# Design review: a minibinder for a Leptospira DUF4416 protein

The target was a DUF4416 domain-containing protein from Leptospira.

Target sequence: MPQEILERPPGASFFLIVSYENEDTFFELKNLAEKKFSKIMYESILLPKWIPDETEREFAYPGRYTKVLSFKQRIHREEIVEKKKECLEFQILLQKKDLSVLLIPGYVTSHNIVITKSKDDFHRMYLFQGVFAETVYYFTRGVLQPLSSTQSYFKEKEVIYFFNTLRESYEFNKFKS

Starting binder sequence: MDFKRFLKLGFDEFLIRNLIKEYKANPDDLLVLKMFKFYDEDDNLVDPKEIVKLVKESVEEMQ

The predicted pose of the binder on its target:
């Protein structure tokens, strides 16, 4: 008789949404991220400006520009908590140099795309160490679709295209290895 | 097809295949080029028009 088996899922693709004020900040952020995480796999064009949701109003100060970076090295999904903490450390380090950045780490799987948040809400799952997960897309019928709870940023055509491409790349590379 | 020329312009195998598929479907609507930044081996930003020329040449050579 088959029984329920608990197994670690496959590694996920790691990305950062980067909200920044100027190119010097973005350049410094990329250098820090490549040293800490891995080489960058993809860099988006300028995307619609990130606007934090109301749960983040008191501490999240978005910059004028937004890009998304994805990274070559996959992560285990539970590592996203440490990635969130490391992103907060980058924000502090850069702020000491008068360089303002807001970083939203997340991951891509075959089934969904997930970002991290530091505040609870009905559409968020608590992980640990004060970090919450929020699914922003799910995959169905060959297309990524936002959930009804997904903030409008992720419904912009350019953003959907970029994240769908990340998911397709993730699937392509799984079969290669 | 000469993947090496694309690799030097910052593509990986996935994006090369996707670009060729897009070109064959509609050469005037190359979403890969509209949504991603590409950097060559010297970290110079690559002009999308040069990528269009390369994919056109590559597809014509396959025919």

All structures and outcomes here were predicted by computation, and none was measured.

## Round 1: F36->V

Binder loop residue F36, which rested against target Y42, F162 and T165, was changed to valine. The predicted effect was negative, and the starting design remained the running best. The variant could not be placed confidently on the target, perhaps because valine was too small to span the surface that the ring had covered.

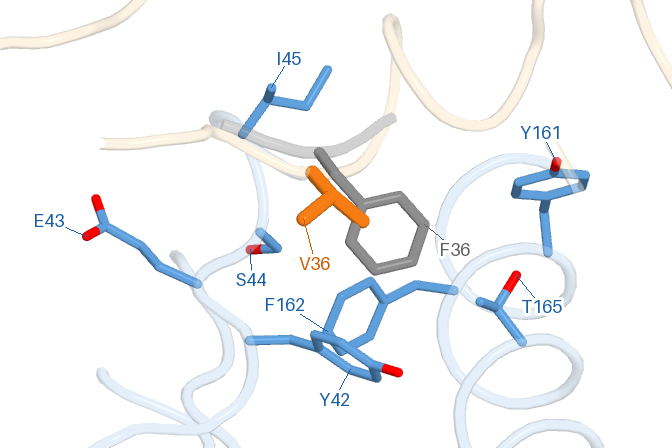
F36->V with the old side chain in gray, the new one in orange and target residues, including Y42, F162 and T165, in blue. In every panel, a dashed line is a polar contact in that particular model; the text follows the consensus of the predictions, so the two can differ.

## Round 2: F14->P

Proline replaced F14 in the binder's second helix, where the ring touched target T165, E168, S169 and F172. This variant was inferior by the score. No reliable binding pose emerged. Proline removed a broad contact surface and may also have distorted the helix.

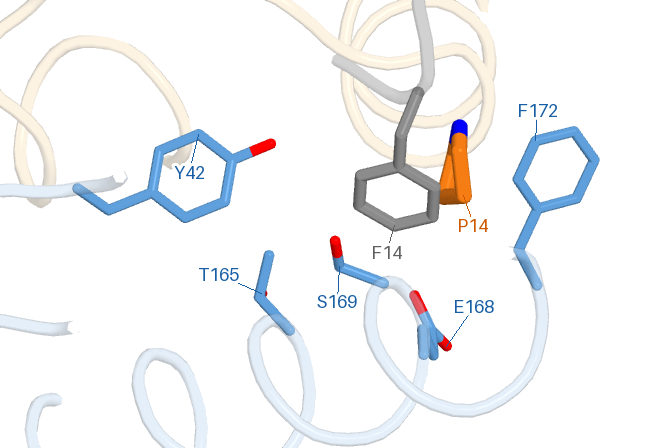
F14->P beside target Y42, T165, E168, S169 and F172.

## Round 3: Y39->F

This edit removed the hydroxyl from binder loop residue Y39, which lay against target E43 and hydrogen-bonded to it. Its predicted effect was negative. The binder's placement became uncertain, suggesting that the hydroxyl's bond to the acidic side chain had helped anchor the loop.

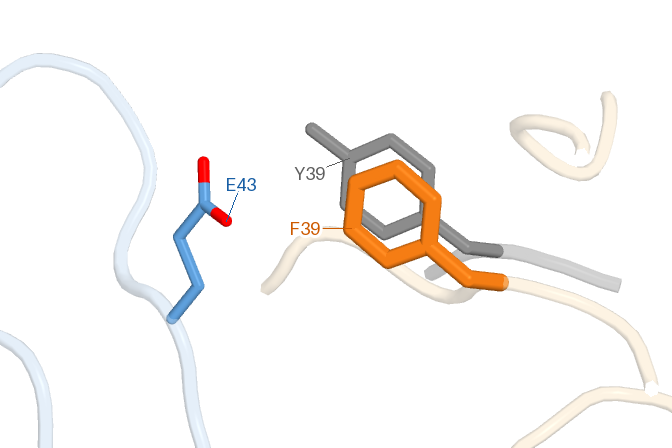
Y39->F beside target E43.

## Round 4: E13->D

In the binder's second helix, E13 touched target F172 and formed a salt bridge with K176. Shortening it to aspartate had a neutral predicted effect, and the edit was not kept. D13 still touched F172 but lost the salt bridge, which therefore seemed to contribute little.

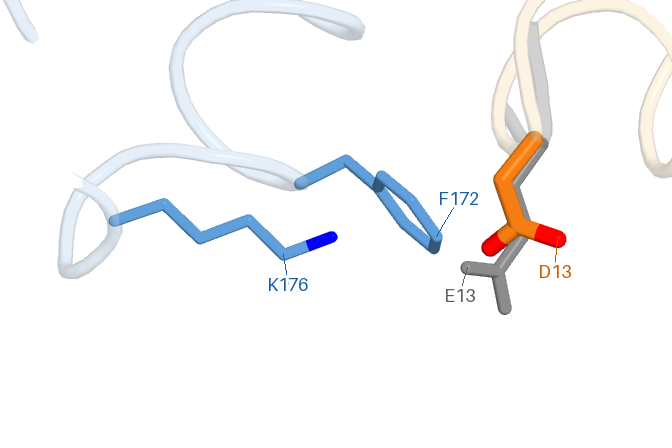
E13->D with target F172 and K176.

## Round 5: M35->S

Serine replaced M35 in the binder's third helix. The methionine had touched target I45, E158 and Y161, and its backbone had hydrogen-bonded to that of I45. The predicted effect was positive, making this the running best. S35 retained the backbone bond and the Y161 contact but gave up the other packing. The contacts did not explain the gain, though a smaller side chain may have eased crowding.

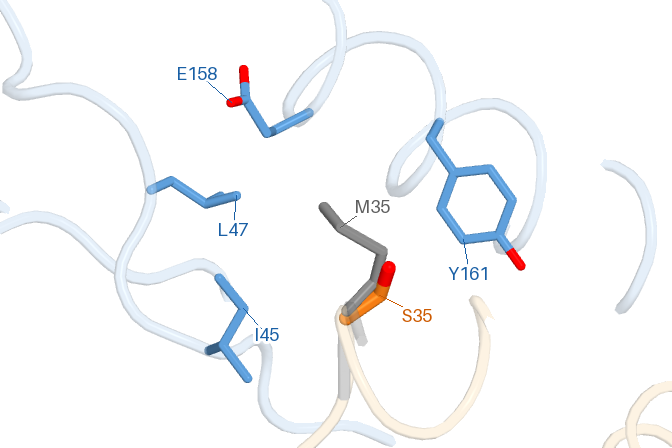
M35->S among target I45, L47, E158 and Y161.

## Round 6: E13->D

Binder E13, still against target F172 and paired with K176, was changed to aspartate again, now alongside S35. The variant was level with the running best by the score and was set aside. This time D13 kept both contacts. Similar outcomes with and without the salt bridge suggested that it was a minor feature.

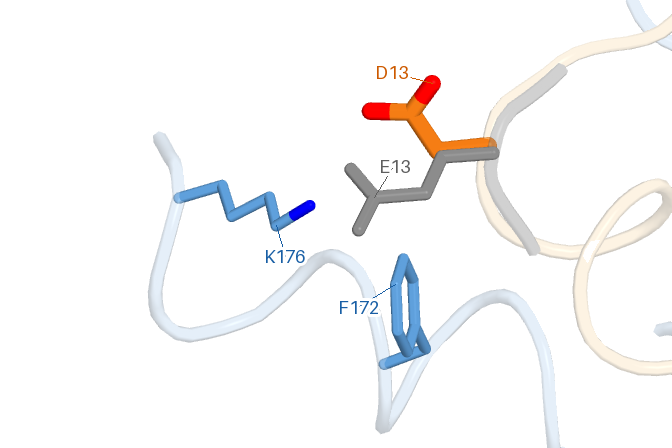
E13->D near target F172 and K176.

## Round 7: F36->R

Arginine took the place of binder F36 against target Y42, F162 and T165. The predicted effect was strongly negative. The model found no convincing pose, probably because a flexible, charged side chain suited this largely aromatic patch poorly. Together with the valine result, this pointed to a need for both bulk and nonpolar character.

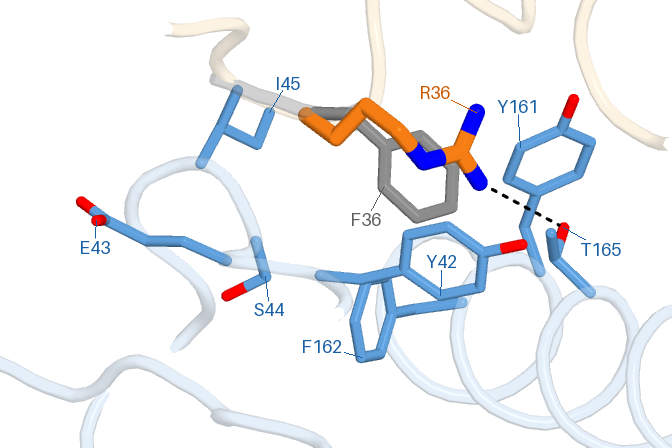
F36->R with nearby target residues, including Y42, F162 and T165.

## Round 8: Y39->K

Binder Y39, the hydrogen-bond partner of target E43, became lysine. By the score, the result was inferior to the running best. K39 did not pair with E43 and instead sat near target K30, while binder K37 approached target K67. The lost bond and these like-charge encounters probably outweighed a new hydrogen bond from the backbone of binder V32 to target Y161.

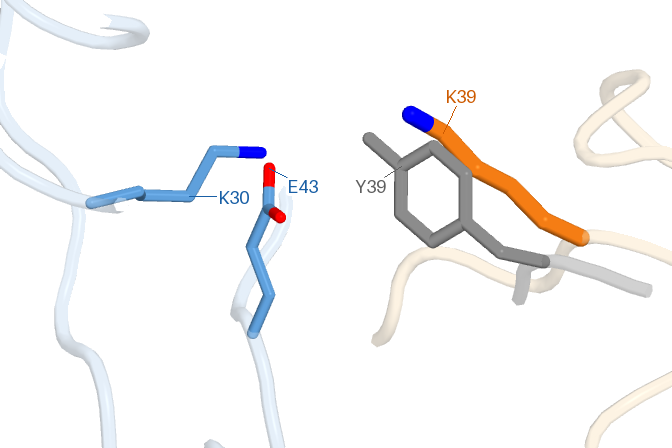
Y39->K with target K30 and E43.

## Round 9: D12->I

Binder loop residue D12, which touched and hydrogen-bonded to target Y42, was exchanged for isoleucine. The variant proved far inferior by the score, and its position on the target was uncertain. Isoleucine's side chain offered no hydrogen bond, so the edit likely removed a polar anchor.

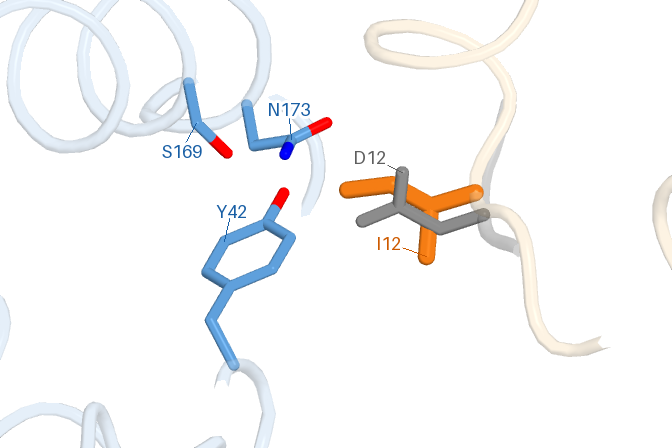
D12->I near target Y42, S169 and N173.

## Round 10: K34->A

K34, in the binder's third helix, only grazed target I45 and was trimmed to alanine. The predicted effect was negligible, and the running best stood. A34 made similarly faint contact, consistent with a position at the margin of the interface.

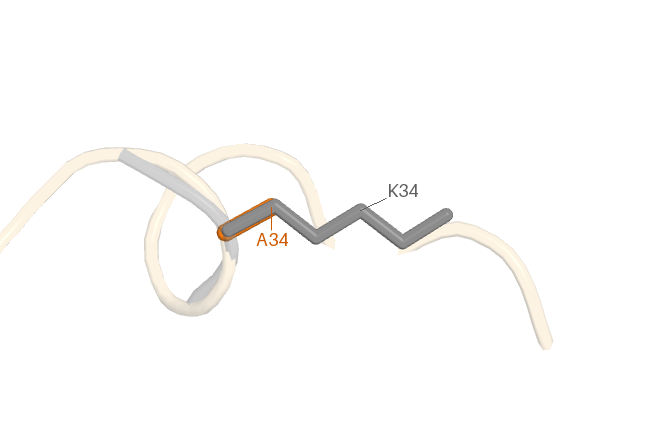
K34->A, with no target residue close enough to be drawn.

## Round 11: K37->L

Leucine replaced binder loop residue K37, which lay against target E43 and I45 and shared a backbone hydrogen bond with E43. The predicted effect was strongly positive, and L37 joined S35 in the running best. Leucine preserved those contacts and added packing against target S44. It probably fitted this surface more snugly, and removing a positive charge near target K67 may also have helped.

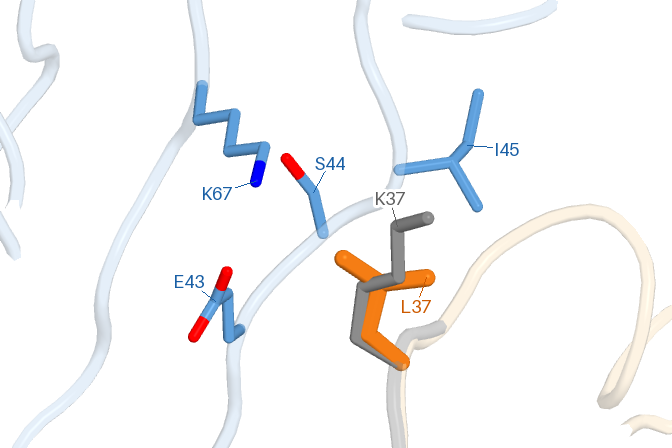
K37->L beside target E43, S44, I45 and K67.

## Round 12: N18->K

N18, in the binder's second helix, had no consistent contact with the target and was changed to lysine. Far superior by the score, this variant became the running best. K18 lay along target Y161 and T165 and formed a salt bridge with E168, while the backbone of binder V32 gained a hydrogen bond to Y161. Lysine's length apparently let it supply both nonpolar packing and a complementary charge where asparagine had fallen short.

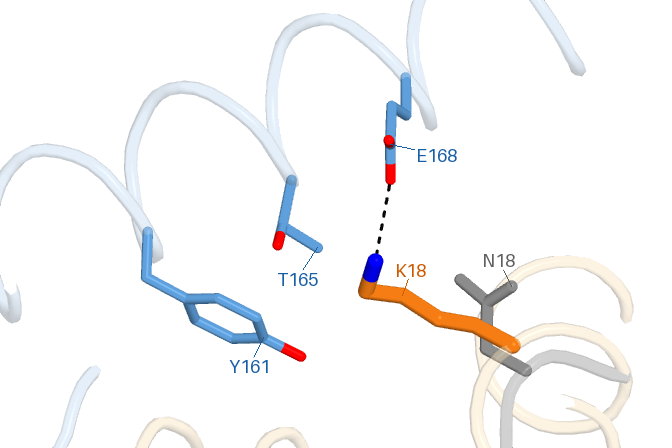
N18->K with target Y161, T165 and E168.

## Round 13: D12->V

Valine was substituted for binder D12, which still touched and hydrogen-bonded to target Y42. A large negative predicted effect followed. V12 stayed against Y42 but made no hydrogen bond. As with isoleucine, nonpolar contact seemed unable to replace the polar interaction.

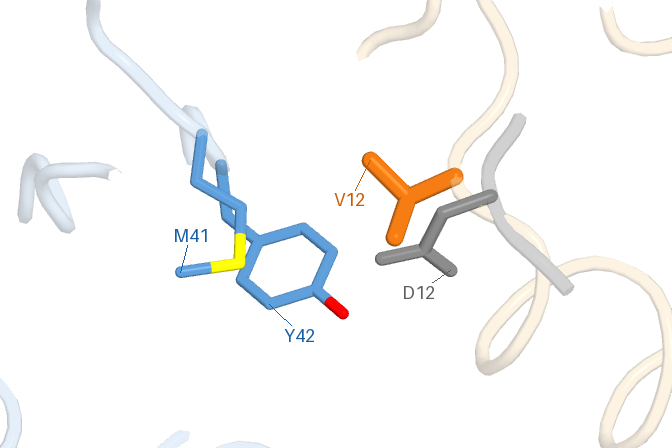
D12->V beside target M41 and Y42.

## Round 14: L15->M

L15, which leaned on target Y42 from the binder's second helix, became methionine. The two designs were comparable by the score, so leucine stayed. M15 also touched Y42, suggesting that either nonpolar side chain could fill the space.

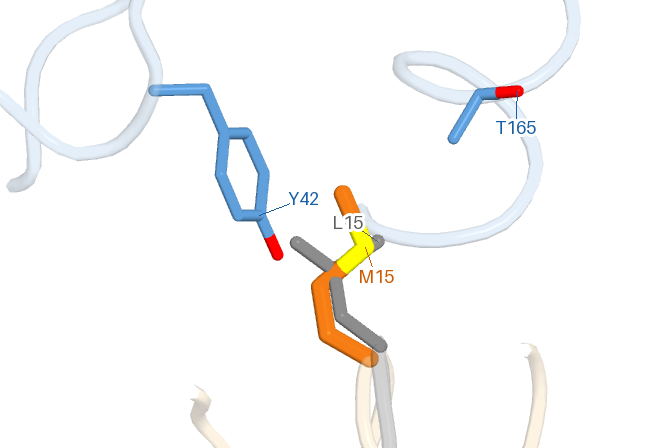
L15->M with target Y42 and T165.

## Round 15: N26->D

Binder loop residue N26, which made no lasting contact with the target, was changed to aspartate. The predicted effect was neutral, and the edit was not carried forward. D26 found no steady partner either, so the added charge was presumably too remote to matter.

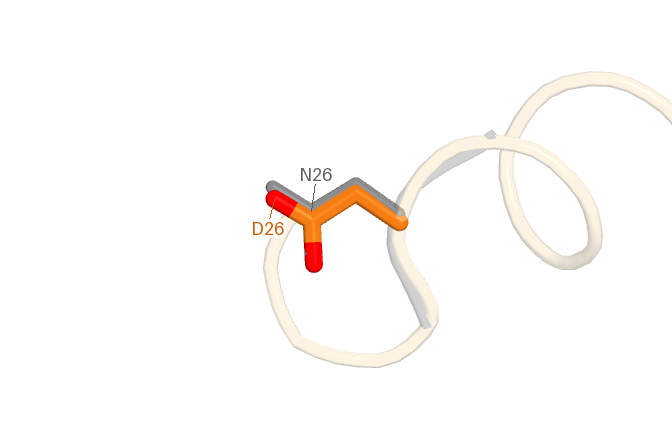
N26->D, with no target residue near enough to appear.

## Round 16: E22->I

Isoleucine replaced E22, which hydrogen-bonded to target Y161 from the binder's second helix. This left the design far inferior by the score. I22 made no stable target contact, and binder K18 also lost its packing against Y161. The glutamate's bond may therefore have held that tyrosine in position for its other partners.

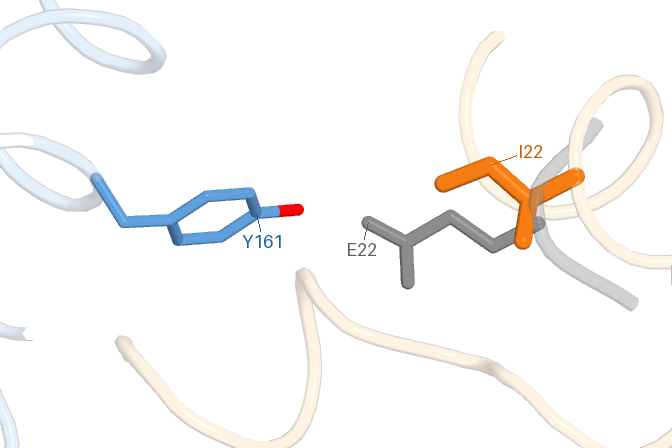
E22->I beside target Y161.

## Round 17: L31->F

In the binder's third helix, L31 rested on target Y161 and was enlarged to phenylalanine. There was no appreciable predicted effect, and leucine was retained. F31 touched the same tyrosine, so the site seemed to accommodate a ring without benefiting from one.

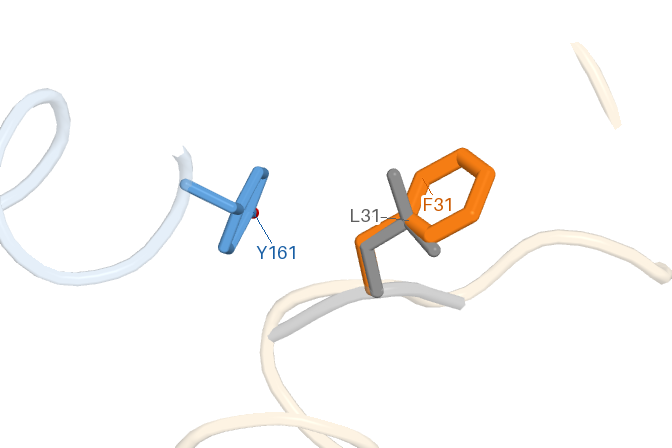
L31->F beside target Y161.

## Round 18: F14->N

Binder F14, spread across target T165, E168, S169 and F172, was changed to asparagine. The predicted effect was negative, leaving the running best in place. N14 hydrogen-bonded to target Y42 and still touched S169 and F172, but no longer reached T165 or E168. Binder L37 also lost contact with target S44. The new bond apparently could not make up for the ring's broad coverage.

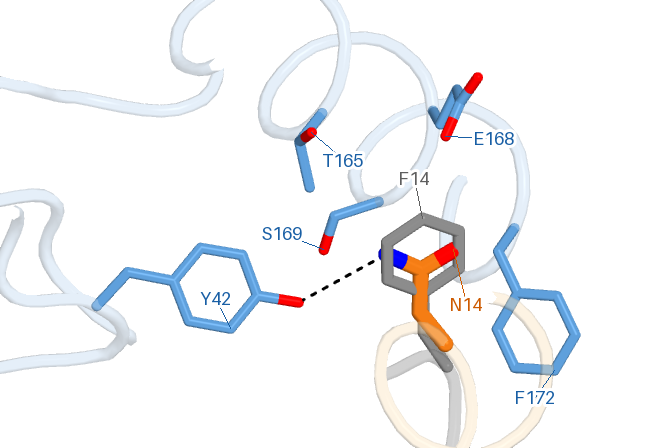
F14->N among target Y42, T165, E168, S169 and F172.

## The overall best design

The best design came from round 12 and carried M35->S, K37->L and N18->K. It was far superior to the start by the score, and its interface was predicted with confidence.

Final binder sequence: MDFKRFLKLGFDEFLIRKLIKEYKANPDDLLVLKSFLFYDEDDNLVDPKEIVKLVKESVEEMQ

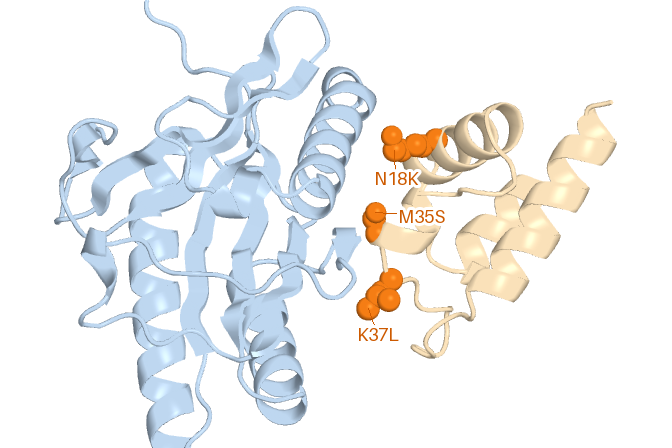
The final complex, with the target in pale blue, the binder in pale orange and side chains that differ from the start as orange spheres.

## What the predictions favored

The predictions favored phenylalanine at binder positions 14 and 36, the first lying along the target helix from T165 to F172 and the second against target Y42, F162 and T165. Around these rings, they favored hydrogen-bonding side chains: binder D12 for target Y42, binder E22 for target Y161 and binder Y39 for target E43.

They also preferred a long, positive side chain at binder position 18 to reach target E168. Where the binder's backbone paired with target I45 and E43, a small serine at 35 and a nonpolar leucine at 37 fared best. Binder positions 13, 15 and 31 tolerated chemically similar replacements, and peripheral positions 26 and 34 were indifferent to the edits tried.

On these predictions, the binder edits to avoid were replacing either phenylalanine with a smaller or charged residue, placing nonpolar side chains at 12, 22 or 39, and putting a positive charge at 39, near target K30.